Designing a nanobody against a RelE/ParE family toxin

The target is a RelE/ParE family toxin from an Actinomycetes type II toxin-antitoxin system. The site considered here spans helices and neighbouring strands, with a mix of nonpolar, polar and charged side chains.

The target sequence, possibly one domain of the protein: MSERGARAYRTVLRPEAQSELRKIPRGAALRILAKLTELEADPLGFHTTALVSQADRRRLRVGDYRVVYTIDNGELVVWVVHVGHRSTVYDT

The starting binder, a 120-residue nanobody: EVQLVESGGGLVQPGGSLTLSCAASGSDFSVYSMAWYRQAPGKKRELVAGIFNDGDKEYMDSVKGRFTISRDNAKNSVYLQMNSLRAEDTAVYYCAALIEIRGGVTRLYWGQGTLVTVSS

Computed backbone of the complex, before any changes:
Amino acid sequence: MSERGARAYRTVLRPEAQSELRKIPRGAALRILAKLTELEADPLGFHTTALVSQADRRRLRVGDYRVVYTIDNGELVVWVVHVGHRSTVYDT
Amino acid sequence: EVQLVESGGGLVQPGGSLTLSCAASGSDFSVYSMAWYRQAPGKKRELVAGIFNDGDKEYMDSVKGRFTISRDNAKNSVYLQMNSLRAEDTAVYYCAALIEIRGGVTRLYWGQGTLVTVSS
Repeated sequence: MSERGARAYRTVLRPEAQSELRKIPRGAALRILAKLTELEADPLGFHTTALVSQADRRRLRVGDYRVVYTIDNGELVVWVVHVGHRSTVYDT
Repeated sequence: EVQLVESGGGLVQPGGSLTLSCAASGSDFSVYSMAWYRQAPGKKRELVAGIFNDGDKEYMDSVKGRFTISRDNAKNSVYLQMNSLRAEDTAVYYCAALIEIRGGVTRLYWGQGTLVTVSS
């Protein structure tokens, strides 16, 4: 698996992403949350196509859903900005 | 901050039963949605069952009809009753909590996991 430093990030959902997460099927929401936690332990996880780094927006793929996020290296936080079905979330 | 402590794992024979418990501390449990995930050796962590703060439940297909998730808000606890266990259910089981905090902020917390081994 990909290798990383000793520190782990934590994932925090912005208010908009929280609202979006509450509107999707609840089973999908739980799977998304588990994948977000994998980013905390392995931000370059092989199930993601997002190259997690720097201040740019990144994208995590979870089944038919996409999670748009940014990374704050100062606070070691993955900020989740947007969550939605792949048909409603475009490439950022 | 919330702390989650899983218990109830162990060695069980195929066809047997086991009850996992997860106790939460730190805040009002009634706002939590809770879930159980598992990770078998060499596999990715997968959702097993979830129970939301309104009582709604979700199960993965392979455990539906065999596993039952439940919660006891008075005890700040969530449970996973596992019946008709199979070797394929062998995994470390993790409790997870989804907390909605003031202003709608949502955070997911994990326990340390409890090992379930199904073997004859």

All structures and binding outcomes here come from computation, not experiment. Numbering runs sequentially along each chain, without an antibody scheme. Substitutions are always in the binder, and each mutant is compared with the parent sequence, the best design so far. At first, the binder has no reliable pose, so its contacts are unknown.

Q: Should the combination of p.Phe52Asn and p.Asp56Trp in CDR2 with p.Thr106Phe in CDR3 be avoided?

A: Yes, predicted binding drops. The mutant has no reliable pose either, and no single substitution can be blamed.

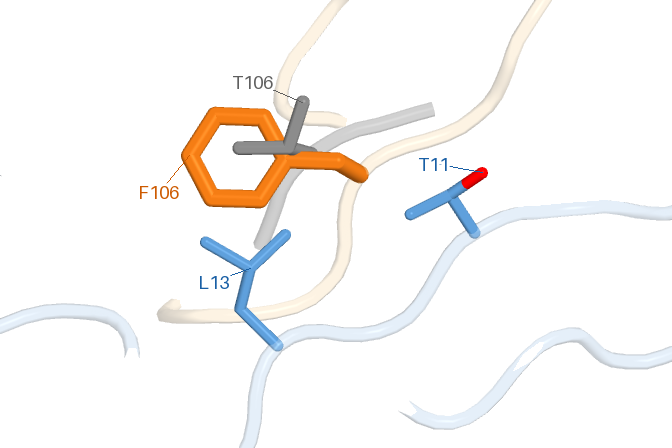
Overlay of p.Thr106Phe near target Thr11 and Leu13, with the old side chain gray, the new one orange and target residues blue. Each close-up shows one of several predicted models, with close polar atoms joined by dashes; some don't hold up in repeat predictions, and the text doesn't count them.

Q: Does p.Leu98Tyr, which puts an aromatic ring in CDR3, make this a weaker binder?

A: No, predicted binding is essentially unchanged. The pose remains uncertain, and Leu98 stays.

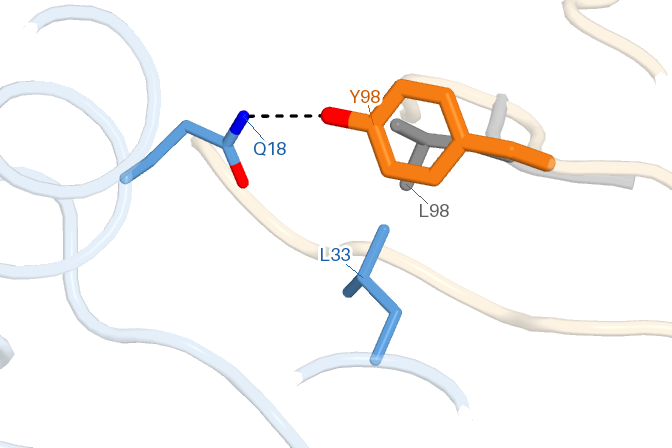
p.Leu98Tyr with target Gln18 and Leu33.

Q: How does p.Leu108Tyr, the same exchange later in CDR3, stack up against the parent sequence?

A: Behind it in predicted binding, with no trustworthy contacts to explain why.

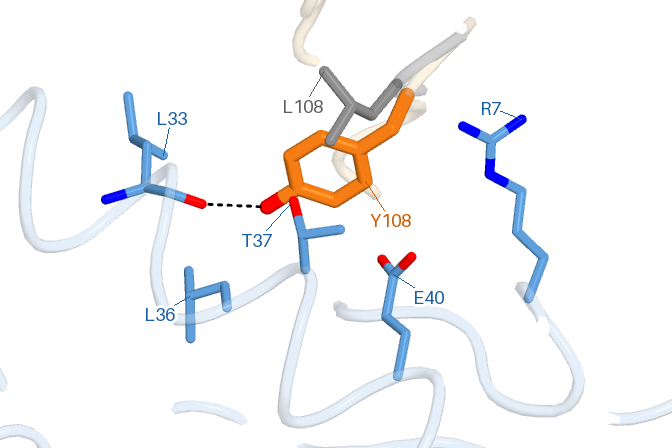
Overlay of p.Leu108Tyr with target Leu33, Leu36, Thr37 and Glu40.

Q: Should the smaller, more polar p.Leu108Thr be avoided?

A: Yes, computed binding falls, again without a settled pose.

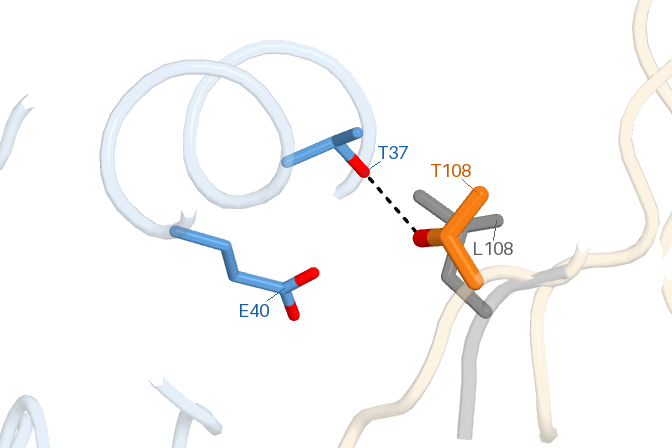
Overlay of p.Leu108Thr with target Thr37 and Glu40.

Q: Do p.Phe52Glu in CDR2 and p.Thr106Tyr and p.Arg107Thr in CDR3 together weaken the binder?

A: Yes, it is predicted to be weaker. Its placement is unresolved, and so is the cause.

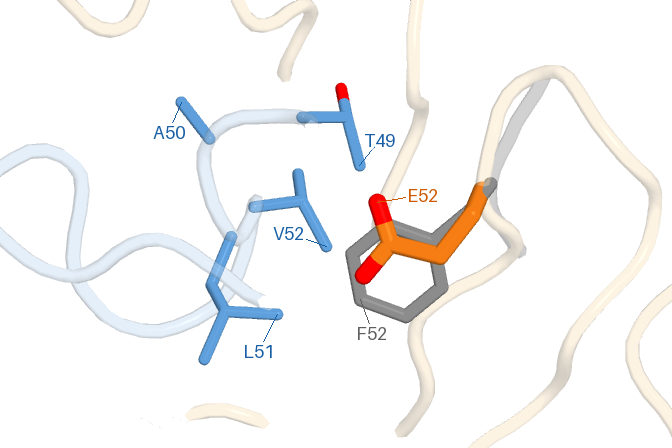
Overlay of p.Phe52Glu with target Thr49, Ala50, Leu51 and Val52.

Q: How does p.Ala35Met, which lengthens a CDR1 side chain, compare with the parent sequence?

A: Far ahead in predicted binding, and it becomes the parent sequence. The binder now has a credible pose, with Met35 against target Leu30 and Leu33. Flexible, nonpolar methionine probably reaches a greasy helical patch that alanine is too short to cover.

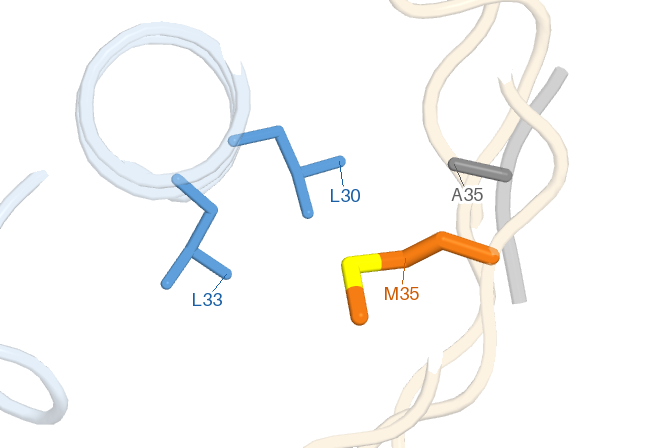
p.Ala35Met with target Leu30 and Leu33.

Q: In this pose, binder Leu108 rests against target Thr11, and their backbones share a hydrogen bond. Should p.Leu108His be avoided?

A: Yes, predicted binding drops sharply and the pose becomes uncertain. Histidine has the same backbone groups, so the side chain is the likely cause. Since tyrosine and threonine also do worse in the starting binder, leucine's nonpolar shape seems to matter.

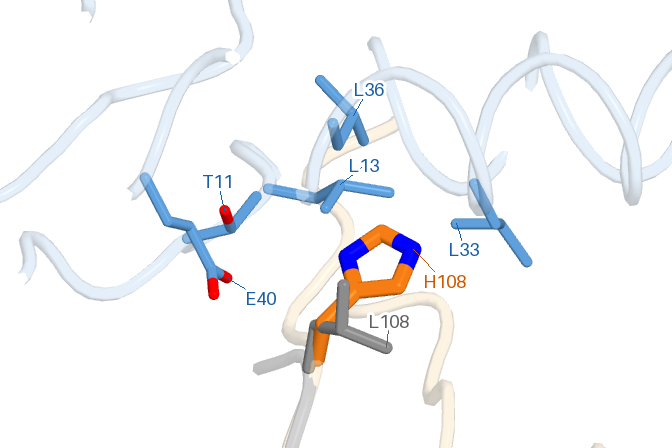
p.Leu108His laid onto the parent pose, with target Thr11, Leu13, Leu33, Leu36 and Glu40.

Q: Binder Glu58 in CDR2 touches target Arg26, Gly27 and Leu30. In CDR3, Val105 meets target Val12, while Thr106 touches target Gln18 and pairs backbones with target Leu13. Do p.Glu58Tyr, p.Val105Glu and p.Thr106Ser together weaken binding?

A: No, predicted binding is about the same, and the parent sequence stays. Tyr58 retains only target Leu30, Glu105 adds target Trp79, and Ser106 adds a hydrogen bond to target Gln18. Gains and losses may cancel.

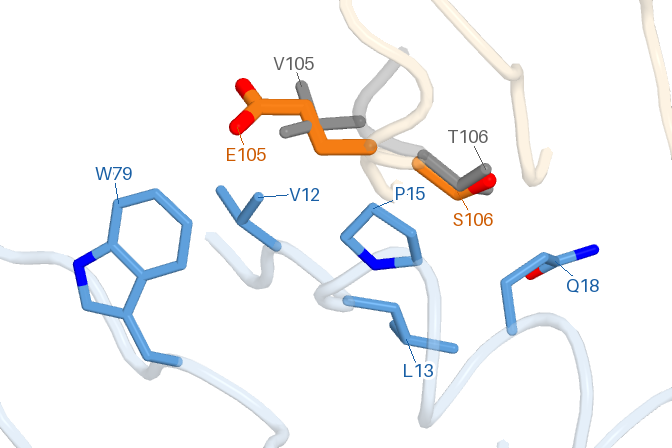
p.Thr106Ser and p.Val105Glu with target Val12, Leu13, Pro15, Gln18 and Trp79.

Q: Binder Phe52 lies against target Arg26 and Leu30, Asp56 forms a salt bridge with that arginine, and Thr106 contacts target Leu13 and Gln18. How does a mutant with p.Phe52Glu, p.Asp56Glu and p.Thr106Ile stack up?

A: Far behind the parent sequence in predicted binding, with no dependable pose. Swapping an aromatic ring for a charge beside target Leu30 could be costly, though the other substitutions may contribute.

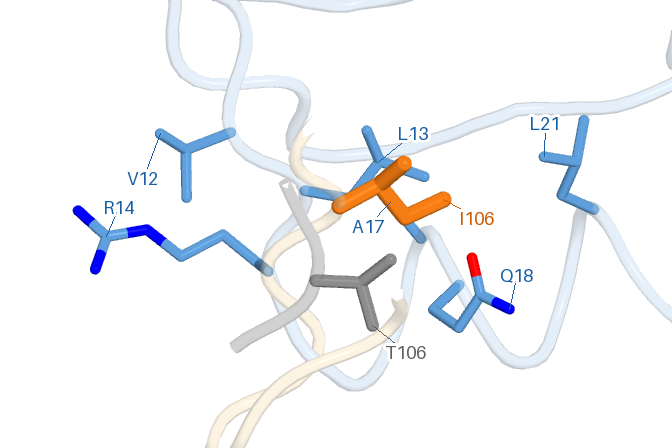
p.Thr106Ile laid onto the parent pose, with target Leu13, Ala17, Gln18 and Leu21.

Q: Binder Tyr32 in CDR1 leans on target Arg22 and hydrogen-bonds to target Arg26. Should p.Tyr32Phe be avoided?

A: Not necessarily; it is predicted to be neutral, though it is not kept. The ring still meets target Arg22, suggesting that the hydrogen bond lost with the hydroxyl adds little.

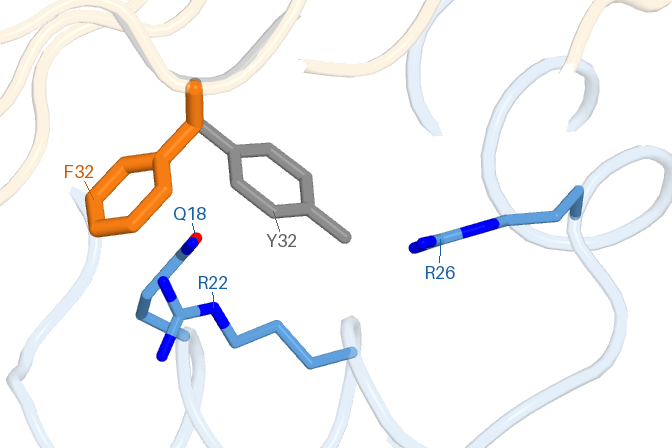
p.Tyr32Phe with target Gln18, Arg22 and Arg26.

Q: Binder Val105 touches target Val12. Does p.Val105Ile make the binder weaker?

A: No, modelled binding holds steady, and valine stays. Isoleucine contacts target Pro15 instead, apparently an even nonpolar trade.

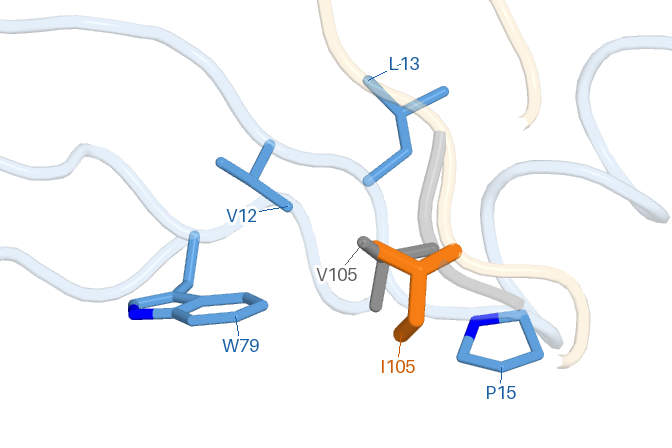
p.Val105Ile with target Val12, Leu13, Pro15 and Trp79.

Q: Binder Ser33 in CDR1 has no consistent contact, Asp56 pairs with target Arg26, and Thr106 meets target Leu13 and Gln18. How do p.Ser33Ile, p.Asp56Thr and p.Thr106Ser together compare with the parent sequence?

A: They come out ahead in predicted binding, and all three are carried forward. Ile33 reaches target Leu33, and Thr56 lies against target Arg26 without the salt bridge. Ser106 keeps threonine's contacts and adds a hydrogen bond to target Gln18. Elsewhere, binder Tyr37 gains contact with target Thr37 and binder Phe52 with target Ala29, while binder Glu58 leaves target Arg26.

Wider nonpolar coverage of the helix is a plausible reason, but no substitution is isolated. Notice that Ser106 makes the same bond in an earlier, neutral mutant.

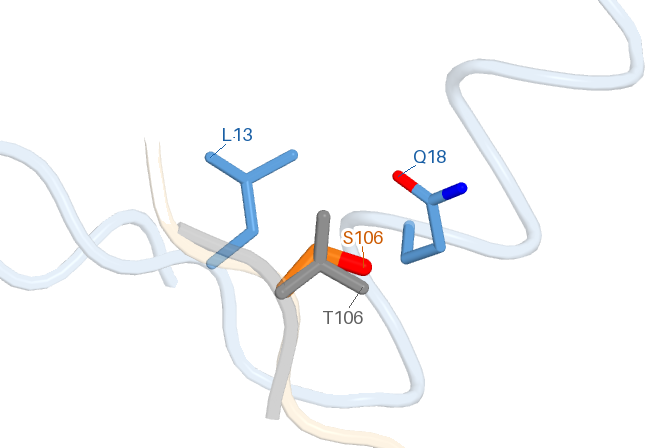
p.Thr106Ser with target Leu13 and Gln18.

Q: Binder Gly103 in CDR3 only grazes target Pro15. Should p.Gly103Asn be avoided?

A: Not necessarily; computed binding is similar, and glycine stays. Asparagine makes equally slight contact, so it probably has little to offer here.

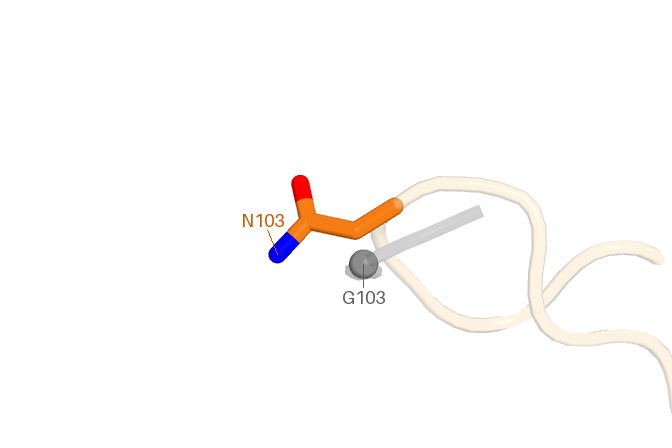
p.Gly103Asn, with no target residue near enough to draw.

Q: Binder Val31 in CDR1 makes no lasting target contact. Does p.Val31Ile weaken binding?

A: No, the prediction hardly moves, and valine stays. Isoleucine also fails to engage the target, which likely explains the result.

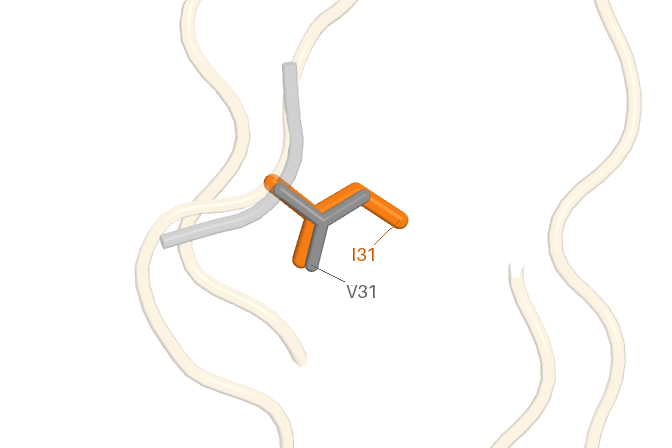
p.Val31Ile, with no target residue in drawing range.

Q: Binder Gly50 in CDR2 just brushes target Leu30. How does p.Gly50Leu stack up against the parent sequence?

A: Roughly level in predicted binding, so it is not adopted. Leu50 settles against target Leu30, but other contacts shift. Binder Tyr37 gains a hydrogen bond to the backbone of target Leu33, binder Leu47 reaches that same leucine, and binder Glu58 regains target Arg26. Meanwhile, binder Met35 loses target Leu30, binder Tyr37 loses target Ala34, and binder Tyr32 loses its hydrogen bond to target Arg26. The added bulk seems to redistribute contacts without net benefit.

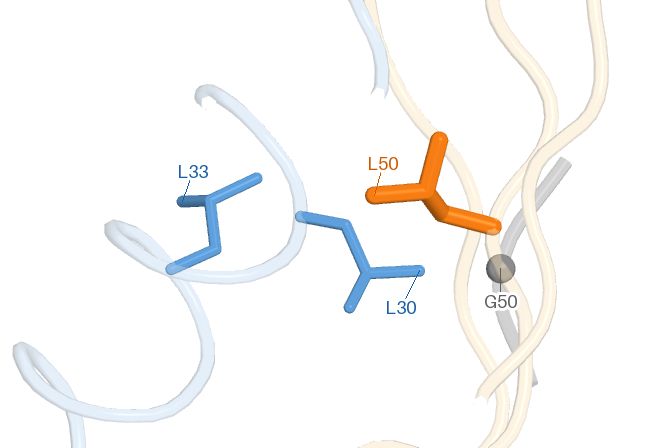
p.Gly50Leu with target Leu30 and Leu33.

Q: Binder Ser30 in CDR1 and Ile99 in CDR3 lack stable target contacts, while Val105 now skims target Val12, Leu13, Pro15 and Trp79. Should the combination of p.Ser30Gly, p.Ile99Val and p.Val105Glu be avoided?

A: Not necessarily; it is neutral in the prediction and is not kept. Gly30 and Val99 remain unengaged, while Glu105 lies against target Val12, Pro15 and Trp79. Binder Tyr37 gains a hydrogen bond to target Thr37 but loses target Ala34, and binder Glu58 regains target Arg26. Placing a charge beside nonpolar residues may offset the closer fit.

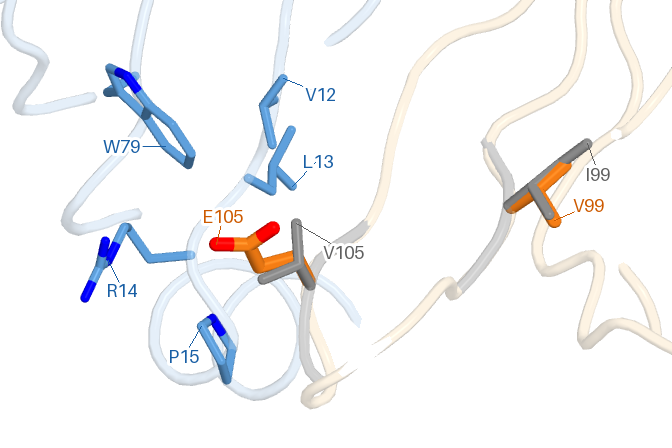
p.Val105Glu and p.Ile99Val with target Val12, Leu13, Arg14, Pro15 and Trp79.

The best design overall carries p.Ser33Ile, p.Ala35Met, p.Asp56Thr and p.Thr106Ser. It is predicted to bind far better than the starting binder, with moderate confidence in the modelled interface.

Its sequence: EVQLVESGGGLVQPGGSLTLSCAASGSDFSVYIMMWYRQAPGKKRELVAGIFNDGTKEYMDSVKGRFTISRDNAKNSVYLQMNSLRAEDTAVYYCAALIEIRGGVSRLYWGQGTLVTVSS

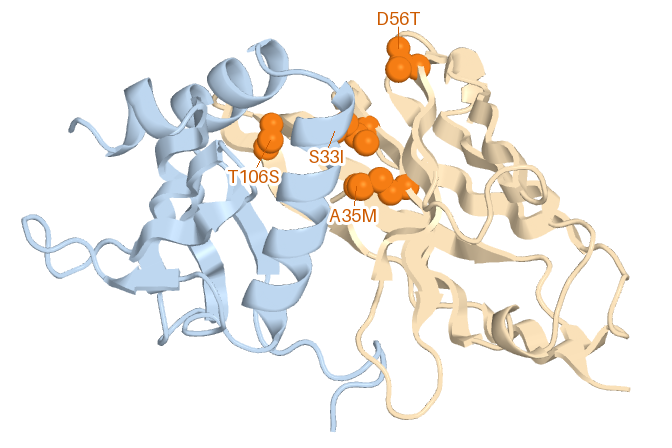
The final complex, with the target pale blue, the binder pale orange and the substituted side chains as orange spheres.

The predictions chiefly favor nonpolar coverage of the target helix around Leu30, Leu33 and Ala34. Methionine at binder position 35 is the only substitution to bring a gain alone, and binder Ile33, Tyr37, Leu47, Phe52 and Leu98 complete the patch. Along the target strand, binder Ser106 and Leu108 pair backbones with target Leu13 and Thr11, respectively. The favored side chains are small and polar at 106 and leucine at 108.

Around this core, the model places acidic binder Asp54 and Glu100 in salt bridges with target Arg26 and Arg22, an aromatic ring at binder position 32 against target Arg22, and binder Trp110 in a hydrogen bond with target Glu40. Binder positions 31, 50, 103 and 105 tolerate the substitutions tried without gaining from them. The predictions argue against tyrosine, threonine or histidine at 108, and against combining a polar replacement for Phe52 with a bulkier residue at 106, although those two effects are never separated.